# Side chains at the interface of a minibinder and a dehydrogenase

The surface covered by this 92-residue minibinder consisted of an exposed strand on its target, an NAD(FAD)-dependent dehydrogenase, together with neighboring strands, helices and loops.

Target sequence, possibly one domain of the enzyme: MKRKMTCISCPLGCQLEVEVGDNIKVSGNKCKRGEEYAKNEITNPKRIITSTVKVLGGDRPLVSVKTDKEVPKGLIFEIMKEINKAEAVAPIEIGDVIIENVLETGANVVATSKVLKAGTL

Starting binder: GSGHFYNTQFLDKNGNLLKMVGKDIGAYDIYDYEPSEKEIDEEVKDFAKEVAKMAKKLNAVESIKEIVVDMFKAAGEDDLADRFVSYYKKYL

Folding the sequences together gives this model.
């Protein structure tokens, strides 16, 4: 199983080829950092989480959100528990931080849509 | 790895969580094979089926559709948003 990726550990941007079998074999790297980068990418799968958060006092009951960077795949369900507990108060603007540094990942959960404050009768 | 994990919440009339529908769509780990177009389509179809089921139960078909379309567009996946709407309408 072979994969290609670009190393981002230094300005050279080496084009890496990674072979995954019993062992992880890396080629195309010019330094050890490239090998370590490739191995880390394979052993630490990551995702952007795109989800919703409950809105209080809004013209809609939910706002769309996403993590502003990739998070470890193994933390998705724990992060989803935090997202499900979170409440945002309208009005909400695109880019508003709903959860800062979720579960110490360094990622924020940010709004990706606008929610207006509900009117008063 | 790479890609997005998509999640939608469903709330009761009091705002309490009833259900989540969460799924990788078009995402894969580097040590896994990349999903085929057919597999991506099945992922969208299954997601849309679950979302439609809950949206009908809650009588919230249009609002849920809009929120989910917002989610896909925020991920840069306008094509997946279109496919979602197509399957969503089919399962209503």
């Amino acid at each position: 199983m072979k994969r290609k990726m670009t190393c981002i550990s230094c300005p050279l941007g080496c084009q890496l080829e990674v072979e995954v079998g019993d062992n992880i074999k890396v080629s195309g790297n010019k330094c050890k950092r490239g090998e370590e980068y490739a191995k880390n990418e394979i052993t630490n799968p990551k995702r952007i989480i795109t989800s919703t958060v409950k809105v209080l006092g809004g013209d809609r009951p939910l706002v769309s959100v996403k993590t502003d960077k990739e998070v470890p795949k193994g933390l998705i369900f724990e992060i989803m528990k935090e997202i499900n507990k979170a409440e945002a108060v309208a009005p909400i603007e695109i880019g508003d931080v709903i959860i800062e540094n979720v579960l110490e990942t360094g990622a924020n959960v940010v709004a990706t849509s606008k929610v207006l404050k509900a009117g008063t009768l | 790895g790479s890609g997005h994990f998509y999640n939608t919440q469903f709330l009761d009339k009091n705002g309490n969580l009833l259900k989540m529908v969460g799924k990788d769509i078009g995402a894969y780990d580097i040590y896994d094979y990349e999903p085929s177009e057919k597999e991506i389509d099945e992922e969208v179809k299954d997601f849309a089926k679950e979302v439609a089921k809950m949206a009908k139960k809650l009588n919230a078909v249009e609002s849920i559709k809009e929120i989910v379309v917002d989610m896909f567009k925020a991920a840069g996946e306008d094509d997946l948003a279109d496919r979602f709407v197509s399957y969503y309408k089919k399962y209503l």

The binder's first strand paired with the target backbone at I48 and T50. Its second strand and the following loop lay against target R47, and its second helix reached target L62 and T112.

Binding was never measured, and every structure and outcome here was computed. Each mutant was made from and compared with the reference, the best design up to that point.

## Mutant 1: positions 30 and 74

The predicted verdict on I to V at position 30 with A to M at position 74 was probably reduced binding. Binder I30 had touched target R3, M5, E41 and I42, with a backbone hydrogen bond to R3; the shorter valine kept only I42. Methionine met target T112, as alanine had. Neither substitution could be blamed separately, and the start remained the reference.

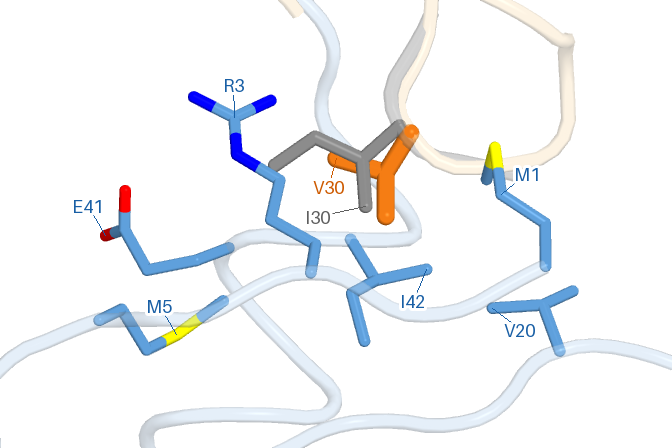
I to V at position 30, with the old side chain gray, the new one orange, and target residues including R3, M5, E41 and I42 blue. Each close-up shows one of several predicted models, with close polar atoms joined by dashes; a bond that most other predictions lack is treated as absent in the text.

## Mutant 2: position 5

Here F to Y at position 5 was examined, and predicted binding was enhanced. Both residues made backbone hydrogen bonds to target I48 and T50 and rested against I76, but tyrosine also reached R47 and M80. A ring tipped with a hydroxyl may suit this spot, where nonpolar side chains adjoin a charged one. This mutant became the reference.

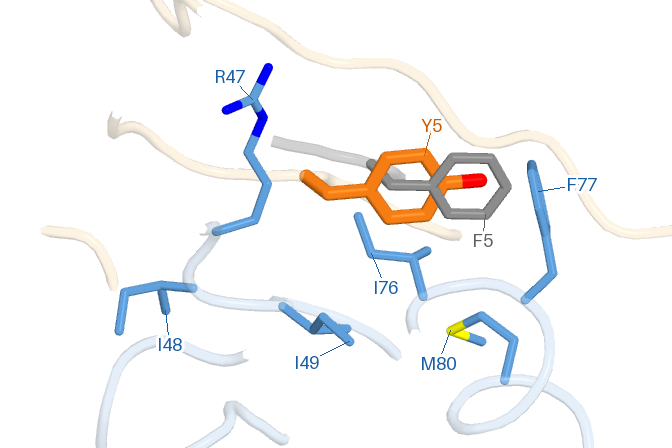
F to Y at position 5, with target R47, I76 and M80.

## Mutant 3: position 30

Against the reference, the computed outcome for I to Y at position 30 was a wash. Isoleucine now touched target M1 and R3, whereas tyrosine touched R3 and I42, apparently an even trade. The substitution was not kept.

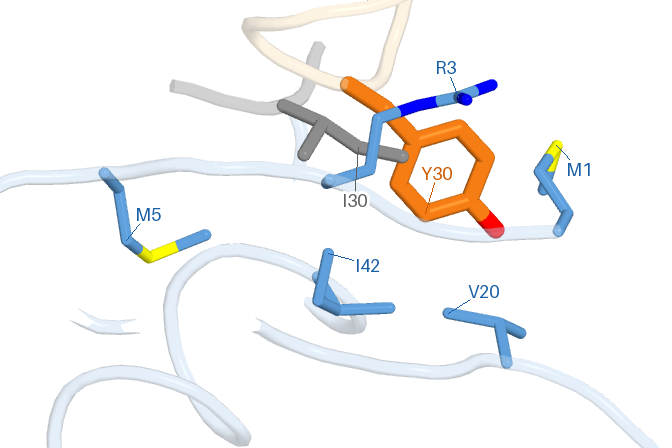
I to Y at position 30, with target M1, R3 and I42.

## Mutant 4: position 6

In the modelled complex, the mutant with Y to W at position 6 bound far less favorably than the reference. Either ring lay against target T50, but binder Y5 lost target M80 and the hydrogen bonds of binder Q9 rearranged. The bulkier indole may have disturbed the seating of the strand.

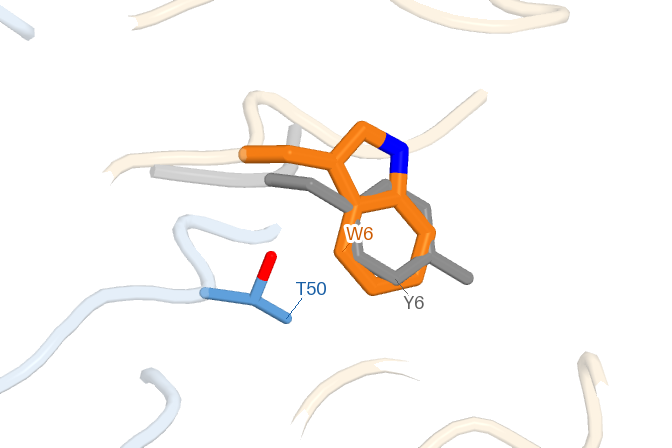
Y to W at position 6, with target T50.

## Mutant 5: positions 28 and 67

The binder was altered by Y to F at position 28 and I to V at position 67, and its predicted grip stayed about the same. Position 28 lost its backbone hydrogen bond to target R47. Valine retained isoleucine's contact with target L62 and added T52, V63 and S64. The effects may have cancelled, or both been small, and the reference stood.

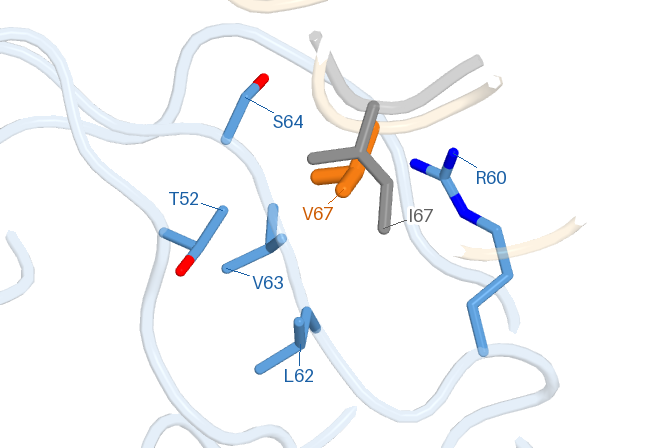
I to V at position 67, with target T52, L62, V63 and S64.

## Mutant 6: position 32

With D to M at position 32, predicted affinity fell sharply. Aspartate had only grazed target K4, while methionine settled against target M1. Removing a negative charge near the target's basic N-terminus may have mattered, but the contacts did not explain so large a loss.

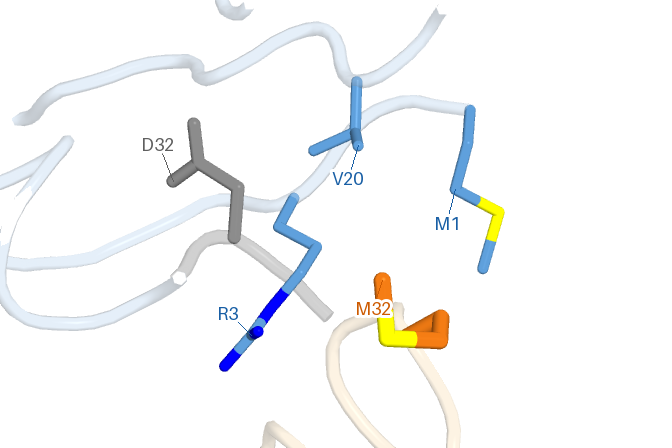
D to M at position 32, with the old binder laid onto the new pose near target M1, R3 and V20.

## Mutant 7: positions 5 and 6

The verdict on Y to L at position 5 with Y to N at position 6 was greatly reduced predicted binding. Leucine held none of tyrosine's contacts, including the backbone bonds to target I48 and T50. Asparagine left target T50 and merely brushed I48, and the binder shifted. Losing both rings probably undermined the strand pairing, though their shares could not be separated.

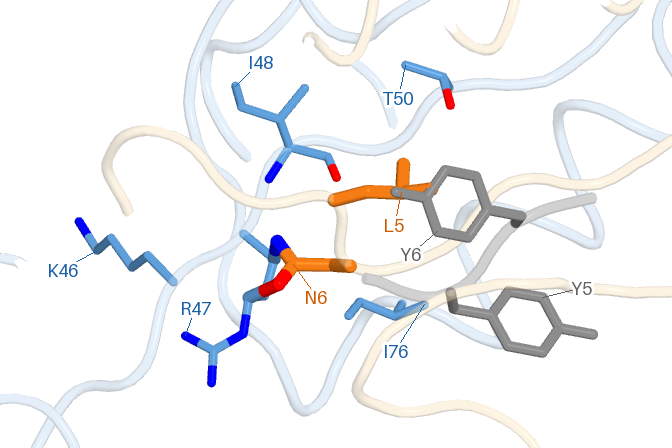
Y to L at position 5 and Y to N at position 6, with the old binder laid onto the new pose near target I48, T50 and I76.

## Mutant 8: position 9

When Q to M at position 9 was examined, computed binding was diminished. Glutamine's amide had hydrogen-bonded to target T52 and N84. Methionine kept the backbone bond to T52 and touched T52, L62 and N84, but nonpolar contact seemed a poor replacement for those side-chain bonds.

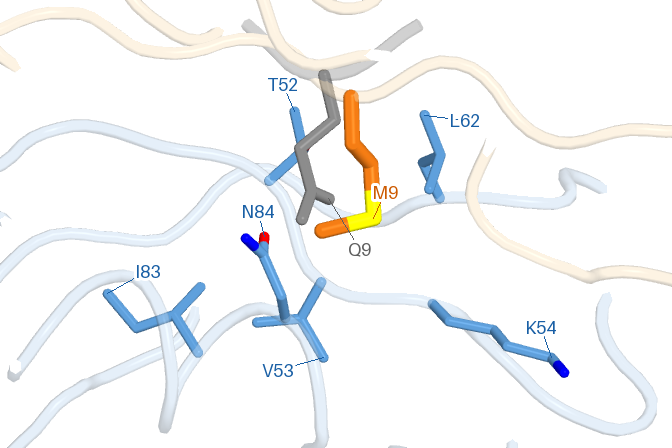
Q to M at position 9, with target T52, L62 and N84.

## Mutant 9: position 75

The predicted outcome for A to N at position 75 was a gain over the reference. Alanine, in the second helix, had scarcely reached target T50. Asparagine hydrogen-bonded to both T50 and K66, suggesting that its longer, polar side chain bridged a gap. This mutant, carrying Y5 and N75, became the reference.

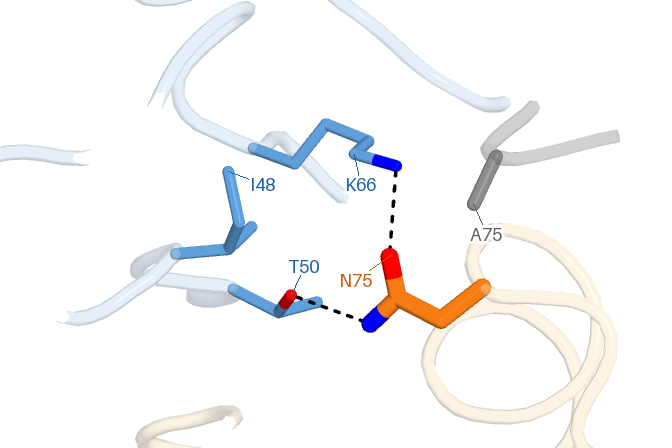
A to N at position 75, with target T50 and K66.

## Mutant 10: position 24

In simulations, the mutant with D to G at position 24 bound much less favorably than the reference. Aspartate had formed a salt bridge with target R47, while glycine made no lasting contact. Besides removing the charge, glycine may have made the second strand too flexible.

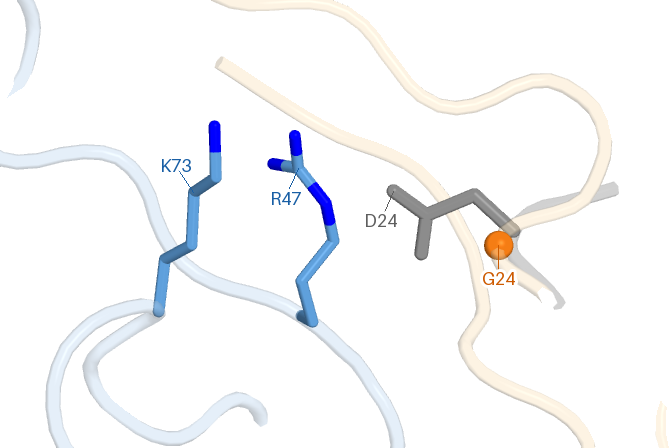
D to G at position 24, with target R47 and K73.

## Mutant 11: position 5

The binder was altered by Y to R at position 5, which greatly loosened its modelled grip. Arginine preserved the backbone pairing and the contact with target I76, but lost R47 and M80. A positive charge was probably unwelcome beside target R47, and a flexible chain could hardly mimic the ring.

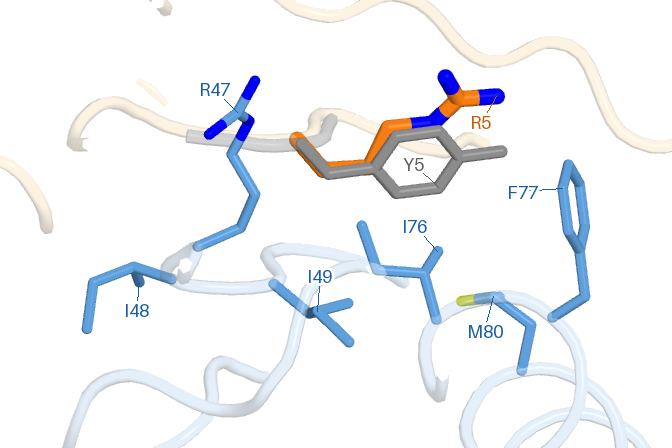
Y to R at position 5, with target R47, I76 and M80.

## Mutant 12: positions 5 and 27

With Y to S at position 5 and A to P at position 27, expected affinity dropped steeply. Serine kept the backbone bonds but no longer touched target R47, I76 or M80. Proline gave up the contact that alanine had made from the loop to target R47. Either substitution, or both, could have caused the loss.

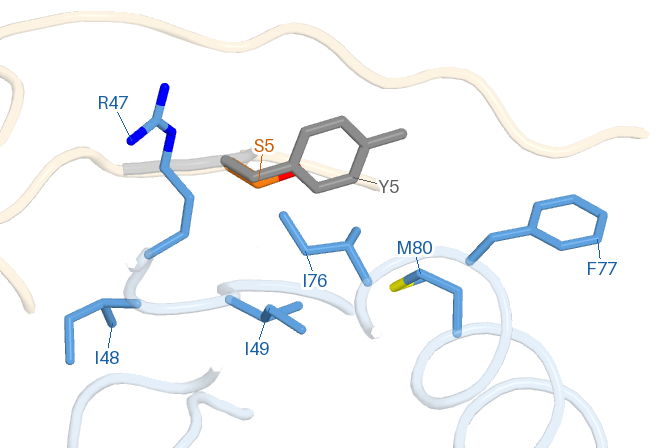
Y to S at position 5, with target R47, I76 and M80.

## Mutant 13: position 74

The computed verdict on A to E at position 74 was essentially unchanged binding. Glutamate stayed against target T112 and replaced a backbone hydrogen bond to target K66 with a salt bridge. The cost of stripping water from the charges may have offset their attraction. Alanine was retained.

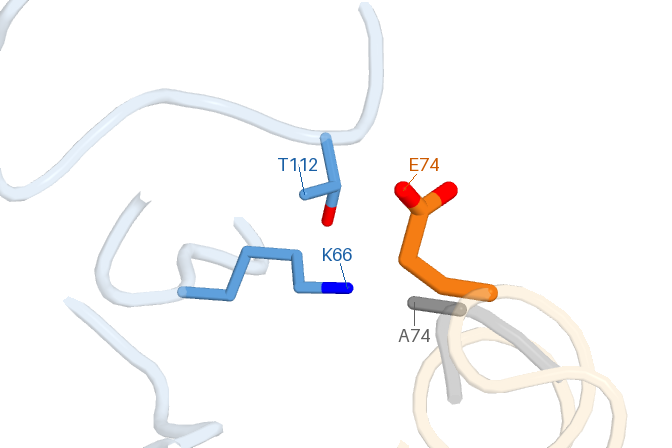
A to E at position 74, with target K66 and T112.

## Mutant 14: position 30

Here I to V at position 30 was examined alone, and predicted binding was practically unaffected. In this reference, isoleucine only skimmed target M1 and I42, and valine skimmed M1, so there was apparently little to lose. The reference did not change.

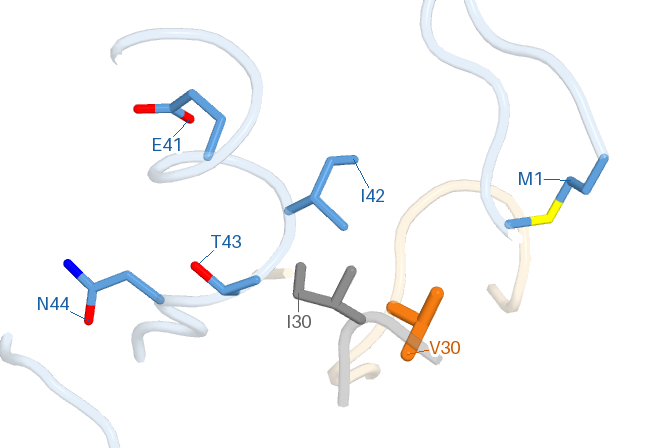
I to V at position 30, with target M1, E41 and I42.

## Mutant 15: positions 11 and 30

Relative to the reference, the modelled outcome for L to Y at position 11 with I to Y at position 30 was a gain. Binder Y11 kept leucine's contacts with target K54 and L62 and added a hydrogen bond to N84. Binder Y30 replaced glancing contacts with packing against target R3, E41 and I42, plus a backbone hydrogen bond to R3.

Y30 alone had been neutral in an earlier reference, which hinted at a role for Y11, but Y11 was never tested alone. Both were carried forward.

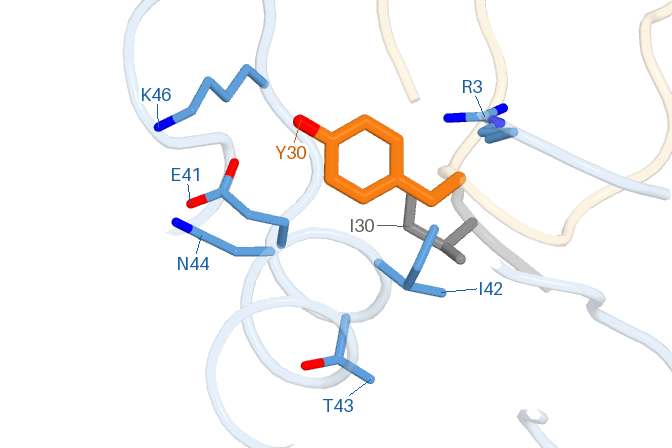
I to Y at position 30, with target R3, E41 and I42.

## Mutant 16: position 24

With D to Q at position 24, predicted affinity fell a long way. The salt bridge to target R47 became a hydrogen bond, and binder Y5 lost target R47, I49 and M80. Since glutamine and glycine both fared badly, the negative charge was probably what this position needed.

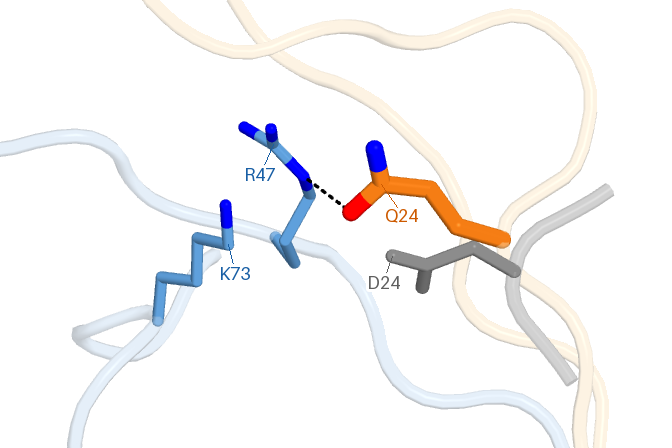
D to Q at position 24, with target R47 and K73.

## The best design and what the target favored

Mutant 15 ranked highest, with predicted binding far better than the start. It combined F to Y at position 5, L to Y at position 11, I to Y at position 30 and A to N at position 75.

Final binder: GSGHYYNTQFYDKNGNLLKMVGKDIGAYDYYDYEPSEKEIDEEVKDFAKEVAKMAKKLNAVESIKEIVVDMFKANGEDDLADRFVSYYKKYL

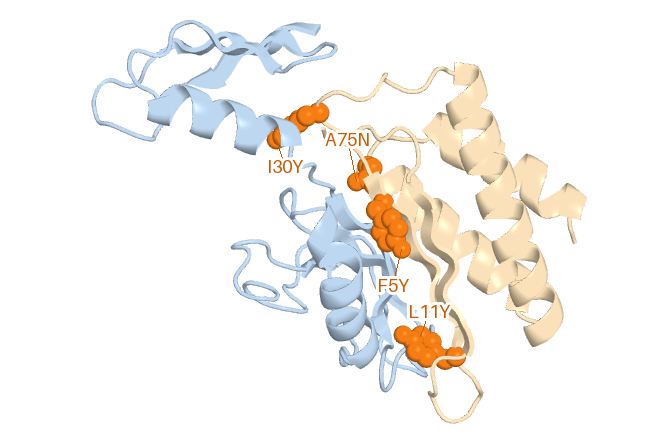
The final complex, with the target pale blue, the binder pale orange and side chains that differ from the start as orange spheres.

The predictions favored a binder strand paired with target I48 and T50, bearing tyrosine at position 5 against target R47, I76 and M80, tyrosine at 6, and a hydrogen-bonding glutamine at 9. Around that strand, they favored aspartate at 24 opposite target R47, asparagine at 75 reaching target T50 and K66, and tyrosines at 11 and 30 as a pair. Valine or tyrosine alone at 30, glutamate at 74, and phenylalanine at 28 with valine at 67 made little difference.

By the same predictions, the changes to avoid were removing the charge at 24, placing tryptophan at 6, and placing methionine at 9 or 32. Every mutant lacking an aromatic ring at 5 also ranked far worse, although only arginine was tested there without a second substitution.